# A minibinder against a xylose isomerase-like TIM barrel

The target is a xylose isomerase-like TIM barrel protein, or one domain of it, from the Bacteroidota/Chlorobiota group.

Target sequence: MLFAAHIARQFMDQLPGLRLTLDISHWCNVHESLLDDQPEAVQMALKRTDHIHSRVGHPEGPQVTDPRAPEWKQAVERHFSWWDTVVKQKIDAGKNLSMTPEFGPPTYMPAVPYTGQPLGNQWEINKHMMDLWKQRYGQ

Starting binder, 67 residues: SHNARARTERDKDGNLVVIIRIDDEEFRFVIDKRYGLRVVIWFDSDGYLNLRFLLKYGEAVLEMRLQ

Predicted complex (target, then binder):
Amino acid sequence: MLFAAHIARQFMDQLPGLRLTLDISHWCNVHESLLDDQPEAVQMALKRTDHIHSRVGHPEGPQVTDPRAPEWKQAVERHFSWWDTVVKQKIDAGKNLSMTPEFGPPTYMPAVPYTGQPLGNQWEINKHMMDLWKQRYGQ
Amino acid sequence: SHNARARTERDKDGNLVVIIRIDDEEFRFVIDKRYGLRVVIWFDSDGYLNLRFLLKYGEAVLEMRLQ
Repeated sequence: MLFAAHIARQFMDQLPGLRLTLDISHWCNVHESLLDDQPEAVQMALKRTDHIHSRVGHPEGPQVTDPRAPEWKQAVERHFSWWDTVVKQKIDAGKNLSMTPEFGPPTYMPAVPYTGQPLGNQWEINKHMMDLWKQRYGQ
Repeated sequence: SHNARARTERDKDGNLVVIIRIDDEEFRFVIDKRYGLRVVIWFDSDGYLNLRFLLKYGEAVLEMRLQ
């Protein structure tokens, strides 16, 4: 199921004025990869991005359990590499870029069976992403 | 583009069809029904056309703005 990259590419190919809000975490899930298999679609989307949703995804889901956990280091670094590209392009062009932290509650966030207790704290995770973003780009 | 218009329809097979007209040109985008998507279309305060694609549970997975 490759709809995110496929749909975006169909529109971008025919509409040169088209801009994106990038939530690339969904692309990871539907492509079942960290997008090594989609270099052209990713590059096209990065060039056309005006807003970023800073959720971190992985090949088996649109949201890692907690981006602070060491098992997700590769996914987090990959997402930041894509965001670095967009930020650099905007700086070079003298243009603005906006970002929204977008880690979601259940069902995005895994929960303990039977009780439904979330395995993480949505607010703390989104604050963490905001803090990482500010540390990396806010200078 | 400020001269853009958009509408949607479903084809005979149930696929989502997004139709965008810019001046005298019409663009048709057929989106497979199996993706389970709906689209919300609006003009923002600057007059630009926006599209937001949503999963059936309301989550936005792709958002585009035509400038």

## The site

A target helix presents hydrophobic Phe3, Ile7 and Phe11 to the binder's sheet and loops, with the target's His26 nearby. The binder's last strand pairs with the target's backbone at Gly17, Arg19 and Thr21.

All structures and effects here come from computation, not experiment. Each candidate carries substitutions in the binder and is compared with the reference, the best design so far.

## The His26 flank and the binder's N-terminus

With Val61Phe in place, the binder is predicted to outperform the starting design. Valine, on the last strand, touches only the target's His26. Phenylalanine also reaches Phe3 and Ala4 and makes a backbone hydrogen bond to Trp27, while binder Leu55 gains Phe3. The ring probably fills space that valine leaves open, outweighing the loss of target Ile7 contacts by binder Ile31 and Leu62. This becomes the reference.

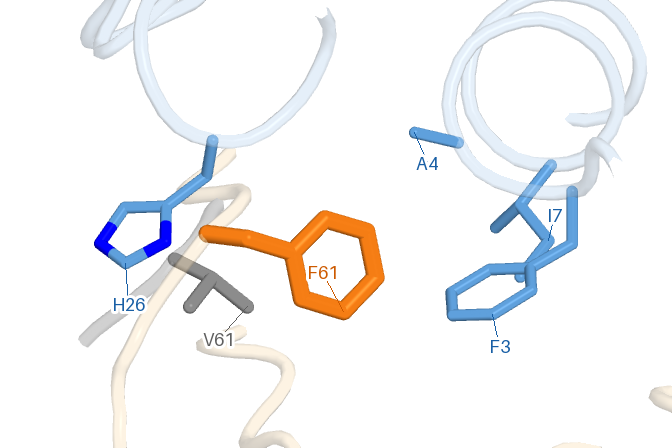
Val61Phe beside Phe3, Ala4, Ile7 and His26, with the old side chain gray, the new one orange and target residues blue. Dashes in these pictures mark polar contacts in a single prediction; only those that persist from model to model count as bonds in the text.

Introducing His2Arg is expected to leave binding essentially intact. Neither side chain makes steady contact with the target from this loop, and the substitution is not kept.

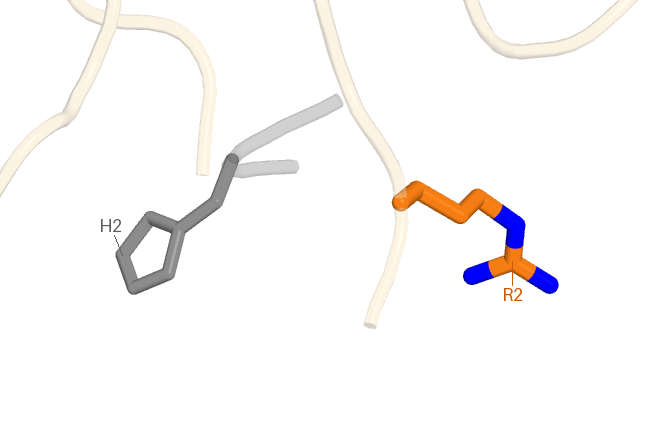
His2Arg, with the old binder laid onto the new pose and no target residue close enough to draw.

## The paired strand and the helix face

If Glu63Arg+Leu66Gln is made, the binder is predicted to bind far worse. In the reference, Glu63 pairs with the target's Thr21, and Leu66 rests against Gly17 and Leu18. The candidate has no reliable docked arrangement. Either the reversed charge or the loss of a hydrophobic side chain could be responsible.

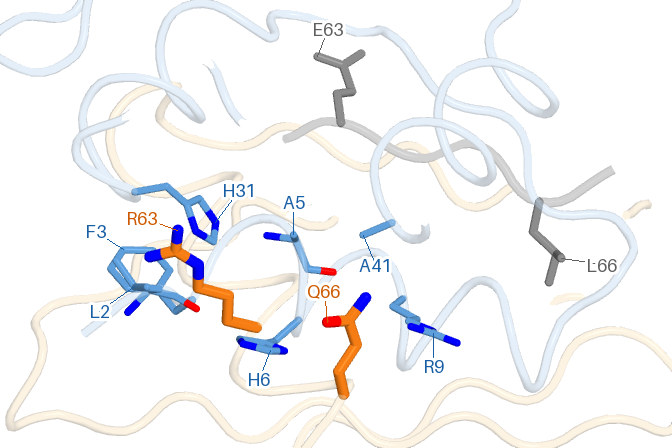
Glu63Arg+Leu66Gln laid onto the earlier pose, with target residues including Phe3, His6 and Arg9.

Phe29Trp+Tyr35Trp is modelled as a strongly affinity-reducing change. Trp29 keeps phenylalanine's contacts with the target's Gln10, Phe11, Gln14 and Leu15, adding a hydrogen bond to the Gln10 backbone. Trp35, however, retains only Phe3, where tyrosine also covers Met1 and Ile7, and binder Leu55 loses Phe3. Either bulky indole may fit poorly, despite the new bond.

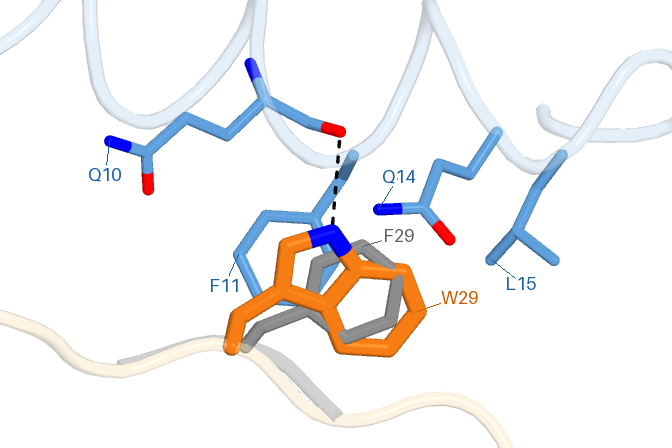
Phe29Trp beside the target's Gln10, Phe11, Gln14 and Leu15.

With Phe53Gln in place, the binder is predicted to fall far below the reference. Phe53 lies against the target's Ile7 and Phe11, whereas the glutamine variant cannot be placed with confidence. Burying an amide among hydrocarbon side chains probably costs hydration without supplying hydrogen-bond partners.

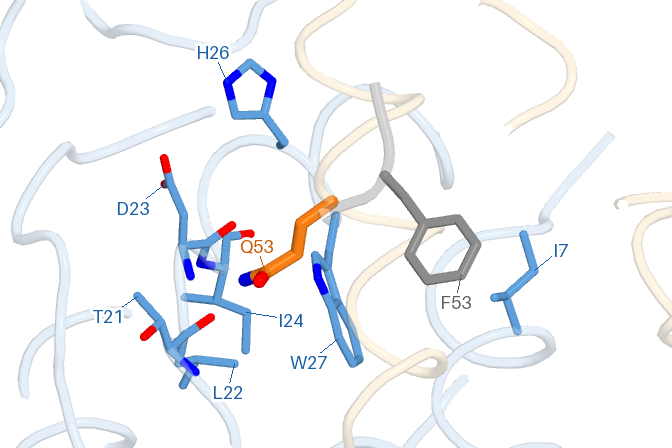
Phe53Gln laid onto the earlier pose, with target residues including Ile7, Thr21 and His26.

Introducing Arg65Glu is expected to lower binding sharply. Arg65 forms a backbone hydrogen bond with the target's Arg19, and the variant has no dependable pose. The contacts do not explain this: glutamate has the same backbone groups, and its charge might seem to suit a neighbouring arginine.

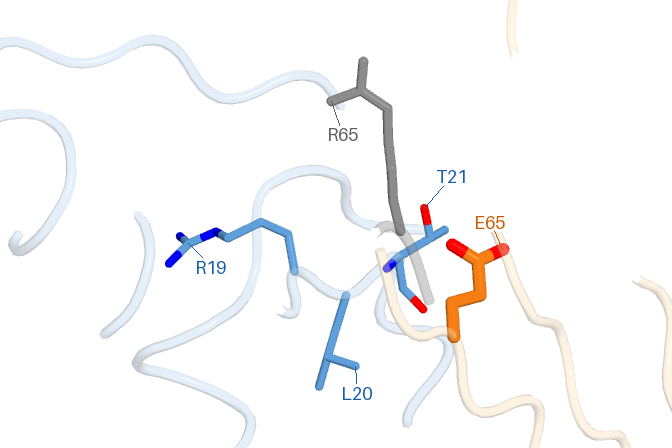
Arg65Glu laid onto the earlier pose, beside the target's Arg19, Leu20 and Thr21.

## Around Phe11, Gln14 and Leu15

If Phe27Ile is made, the binder is predicted to bind better. Phenylalanine touches the target's Gln14 and Leu15, isoleucine only Gln14; elsewhere, binder Arg34 gains target Met1. These contacts offer no clear explanation, though a compact, β-branched residue may suit this strand position. The candidate becomes the reference.

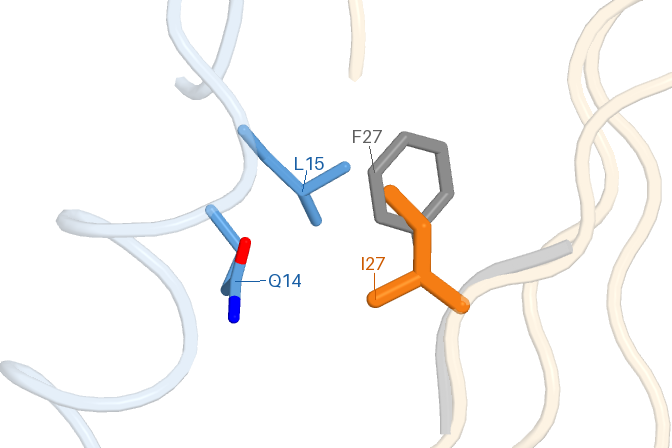
Phe27Ile beside the target's Gln14 and Leu15.

Met64Tyr is computed to reduce affinity greatly. Methionine extends from the paired strand among the target's Phe11, Leu18 and Leu20. With tyrosine, no convincing complex emerges, perhaps because a rigid ring with a polar tip cannot follow the same path.

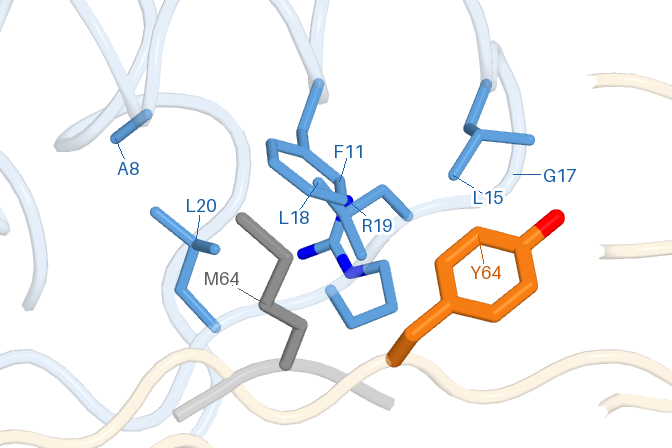
Met64Tyr with target residues including Phe11, Leu15, Leu18 and Leu20.

With Phe53Trp+Met64Phe in place, the binder is predicted to underperform the reference by a wide margin. Both original residues touch the target's Phe11, and enlarging them together leaves the binding mode uncertain. Crowding is plausible, but cannot be assigned to either substitution.

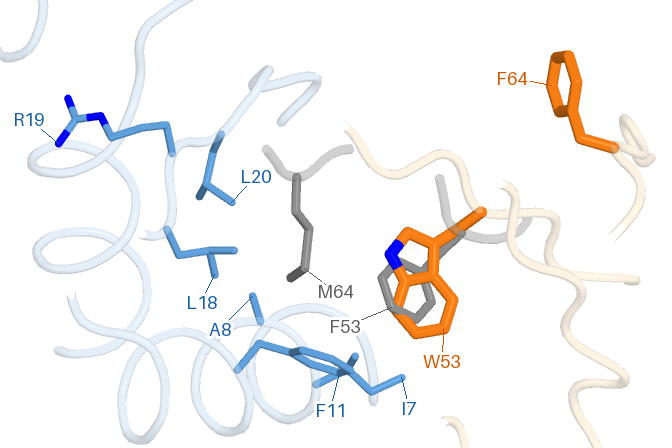
Phe53Trp+Met64Phe laid onto the earlier pose, with target residues including Ile7, Phe11, Leu18 and Leu20.

Introducing Phe29Tyr+Arg65Asp is expected to weaken binding severely. The candidate has no trustworthy pose in which to assess the contacts of position 29 with the target helix, or of position 65 with Arg19. The earlier glutamate result makes the acidic residue a suspect, leaving tyrosine's own effect unknown.

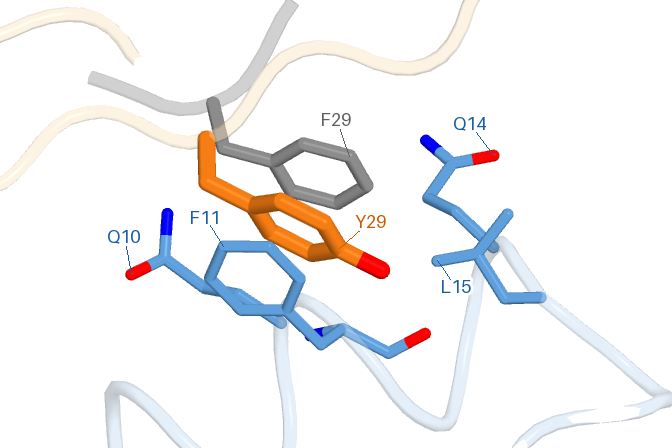
Phe29Tyr laid onto the earlier pose, beside the target's Gln10, Phe11, Gln14 and Leu15.

## The hydrophobic patch from Phe3 to Leu20

If Leu37Ala is made, the binder is predicted to bind worse. Leucine reaches from a loop to the target's Phe3, while alanine makes no lasting contact. Binder Ile31 and Phe53 gain target Ile7, but Ile31 loses Phe11, Arg34 loses Met1, and Phe61 loses its bond to Trp27. A methyl group seems too short to support this part of the interface.

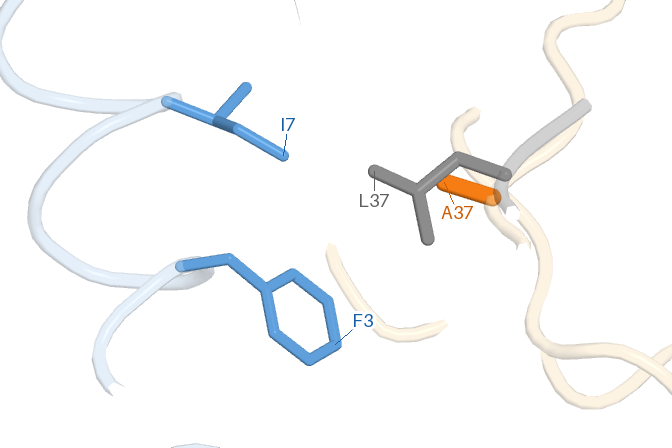
Leu37Ala beside the target's Phe3 and Ile7.

Phe43Arg+Phe53Leu is modelled as an affinity-enhancing change. Position 43 has no steady target contact before or after, and Leu53 preserves the contact with target Phe11. Binder Phe61 now reaches target Ile7, while Leu66 loses Gly17. A smaller, still nonpolar residue at 53 may let the surfaces settle together, although the two substitutions cannot be credited separately. Both enter the reference.

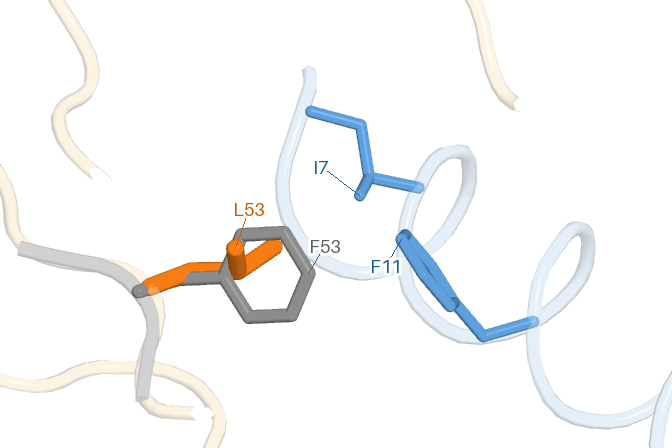
Phe53Leu beside the target's Ile7 and Phe11.

With Phe29Trp+Leu37Met in place, the binder is predicted to perform far below the reference. Met37 adds the target's Ile7 to its Phe3 contact, but Trp29 gives up Leu15, and binder Glu59 loses target Tyr108. Both candidates containing Trp29 fare poorly, which casts suspicion on the larger ring without isolating it.

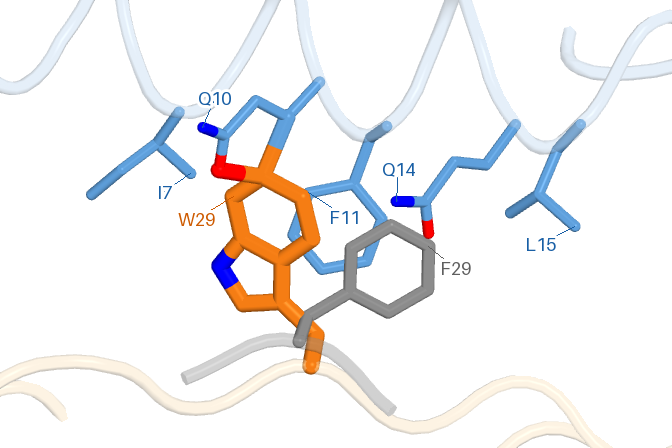
Phe29Trp beside the target's Ile7, Gln10, Phe11, Gln14 and Leu15.

Introducing Ile22Trp+Phe61Trp is expected to lower binding. Trp22 lies against the target's Leu15, which isoleucine only grazes, and Trp61 keeps all of phenylalanine's partners. Binder Leu66, however, loses target Leu18. Added bulk at either position may disturb the fit.

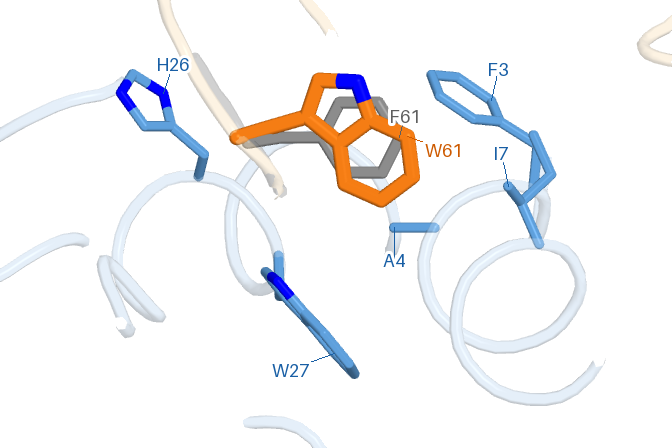
Phe61Trp beside the target's Phe3, Ala4, Ile7, His26 and Trp27.

If Met64Leu is made, the binder is predicted to bind worse. Leucine holds the target's Phe11 and Leu18 but misses Leu20. Together with the aromatic variants, this suggests that the pocket needs methionine's reach and slender, flexible shape as well as hydrophobicity.

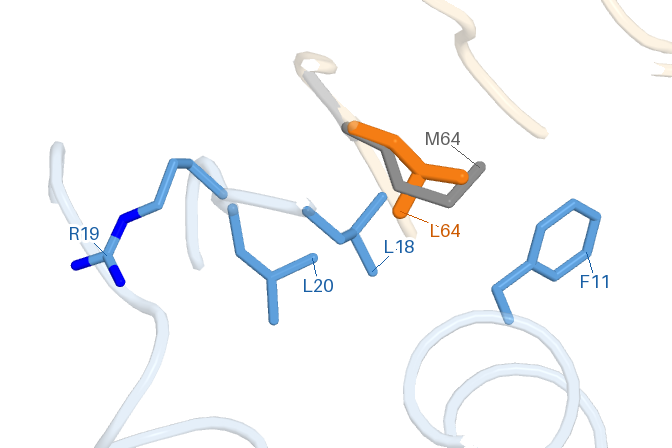
Met64Leu beside the target's Phe11, Leu18, Arg19 and Leu20.

Ile27Leu+Phe61Met is computed to reduce affinity. Leu27 trades the target's Gln14 for Leu15. Met61 keeps Phe3, Ala4, Ile7 and the backbone bond to Trp27, but loses His26. Giving up either β-branching or the ring beside histidine could account for the decline.

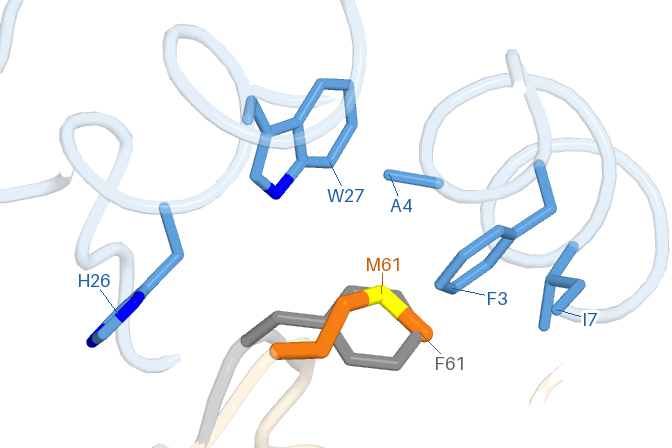
Phe61Met beside the target's Phe3, Ala4, Ile7, His26 and Trp27.

## The assembled interface

The best design carries Phe27Ile+Phe43Arg+Phe53Leu+Val61Phe. It is predicted to bind far better than the starting design, with a confidently modelled interface.

Final binder: SHNARARTERDKDGNLVVIIRIDDEEIRFVIDKRYGLRVVIWRDSDGYLNLRLLLKYGEAFLEMRLQ

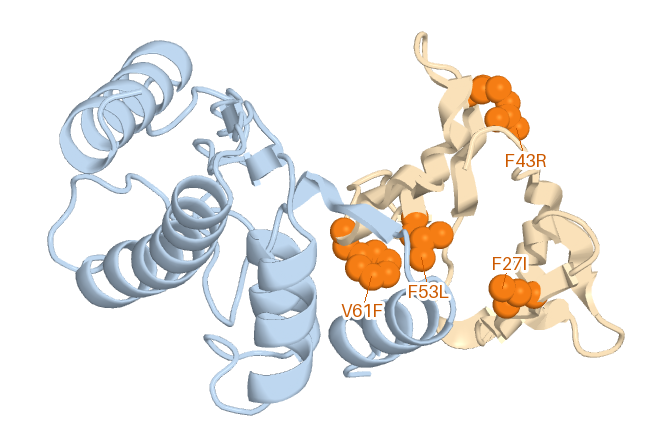
The final complex, with the target pale blue, the binder pale orange and side chains that differ from the start as orange spheres.

The predictions favor a binder whose residues 63, 65 and 67 pair with the target's strand, beside a closely fitted hydrophobic surface. Phenylalanine at 61 spans the target's Phe3, Ala4, Ile7 and His26, and methionine at 64 reaches Phe11, Leu18 and Leu20. Along the target helix, the preferred set is isoleucine at 27, phenylalanine at 29, tyrosine at 35 and leucine at 37 and 53, the last evaluated only alongside Arg43.

The predictions disfavor glutamine at 53, alanine at 37, tyrosine or leucine at 64, and acidic replacements for Arg65. Every candidate adding tryptophan also fares worse, though always with a second substitution. Matching side-chain shape to the available space appears to matter more than adding bulk.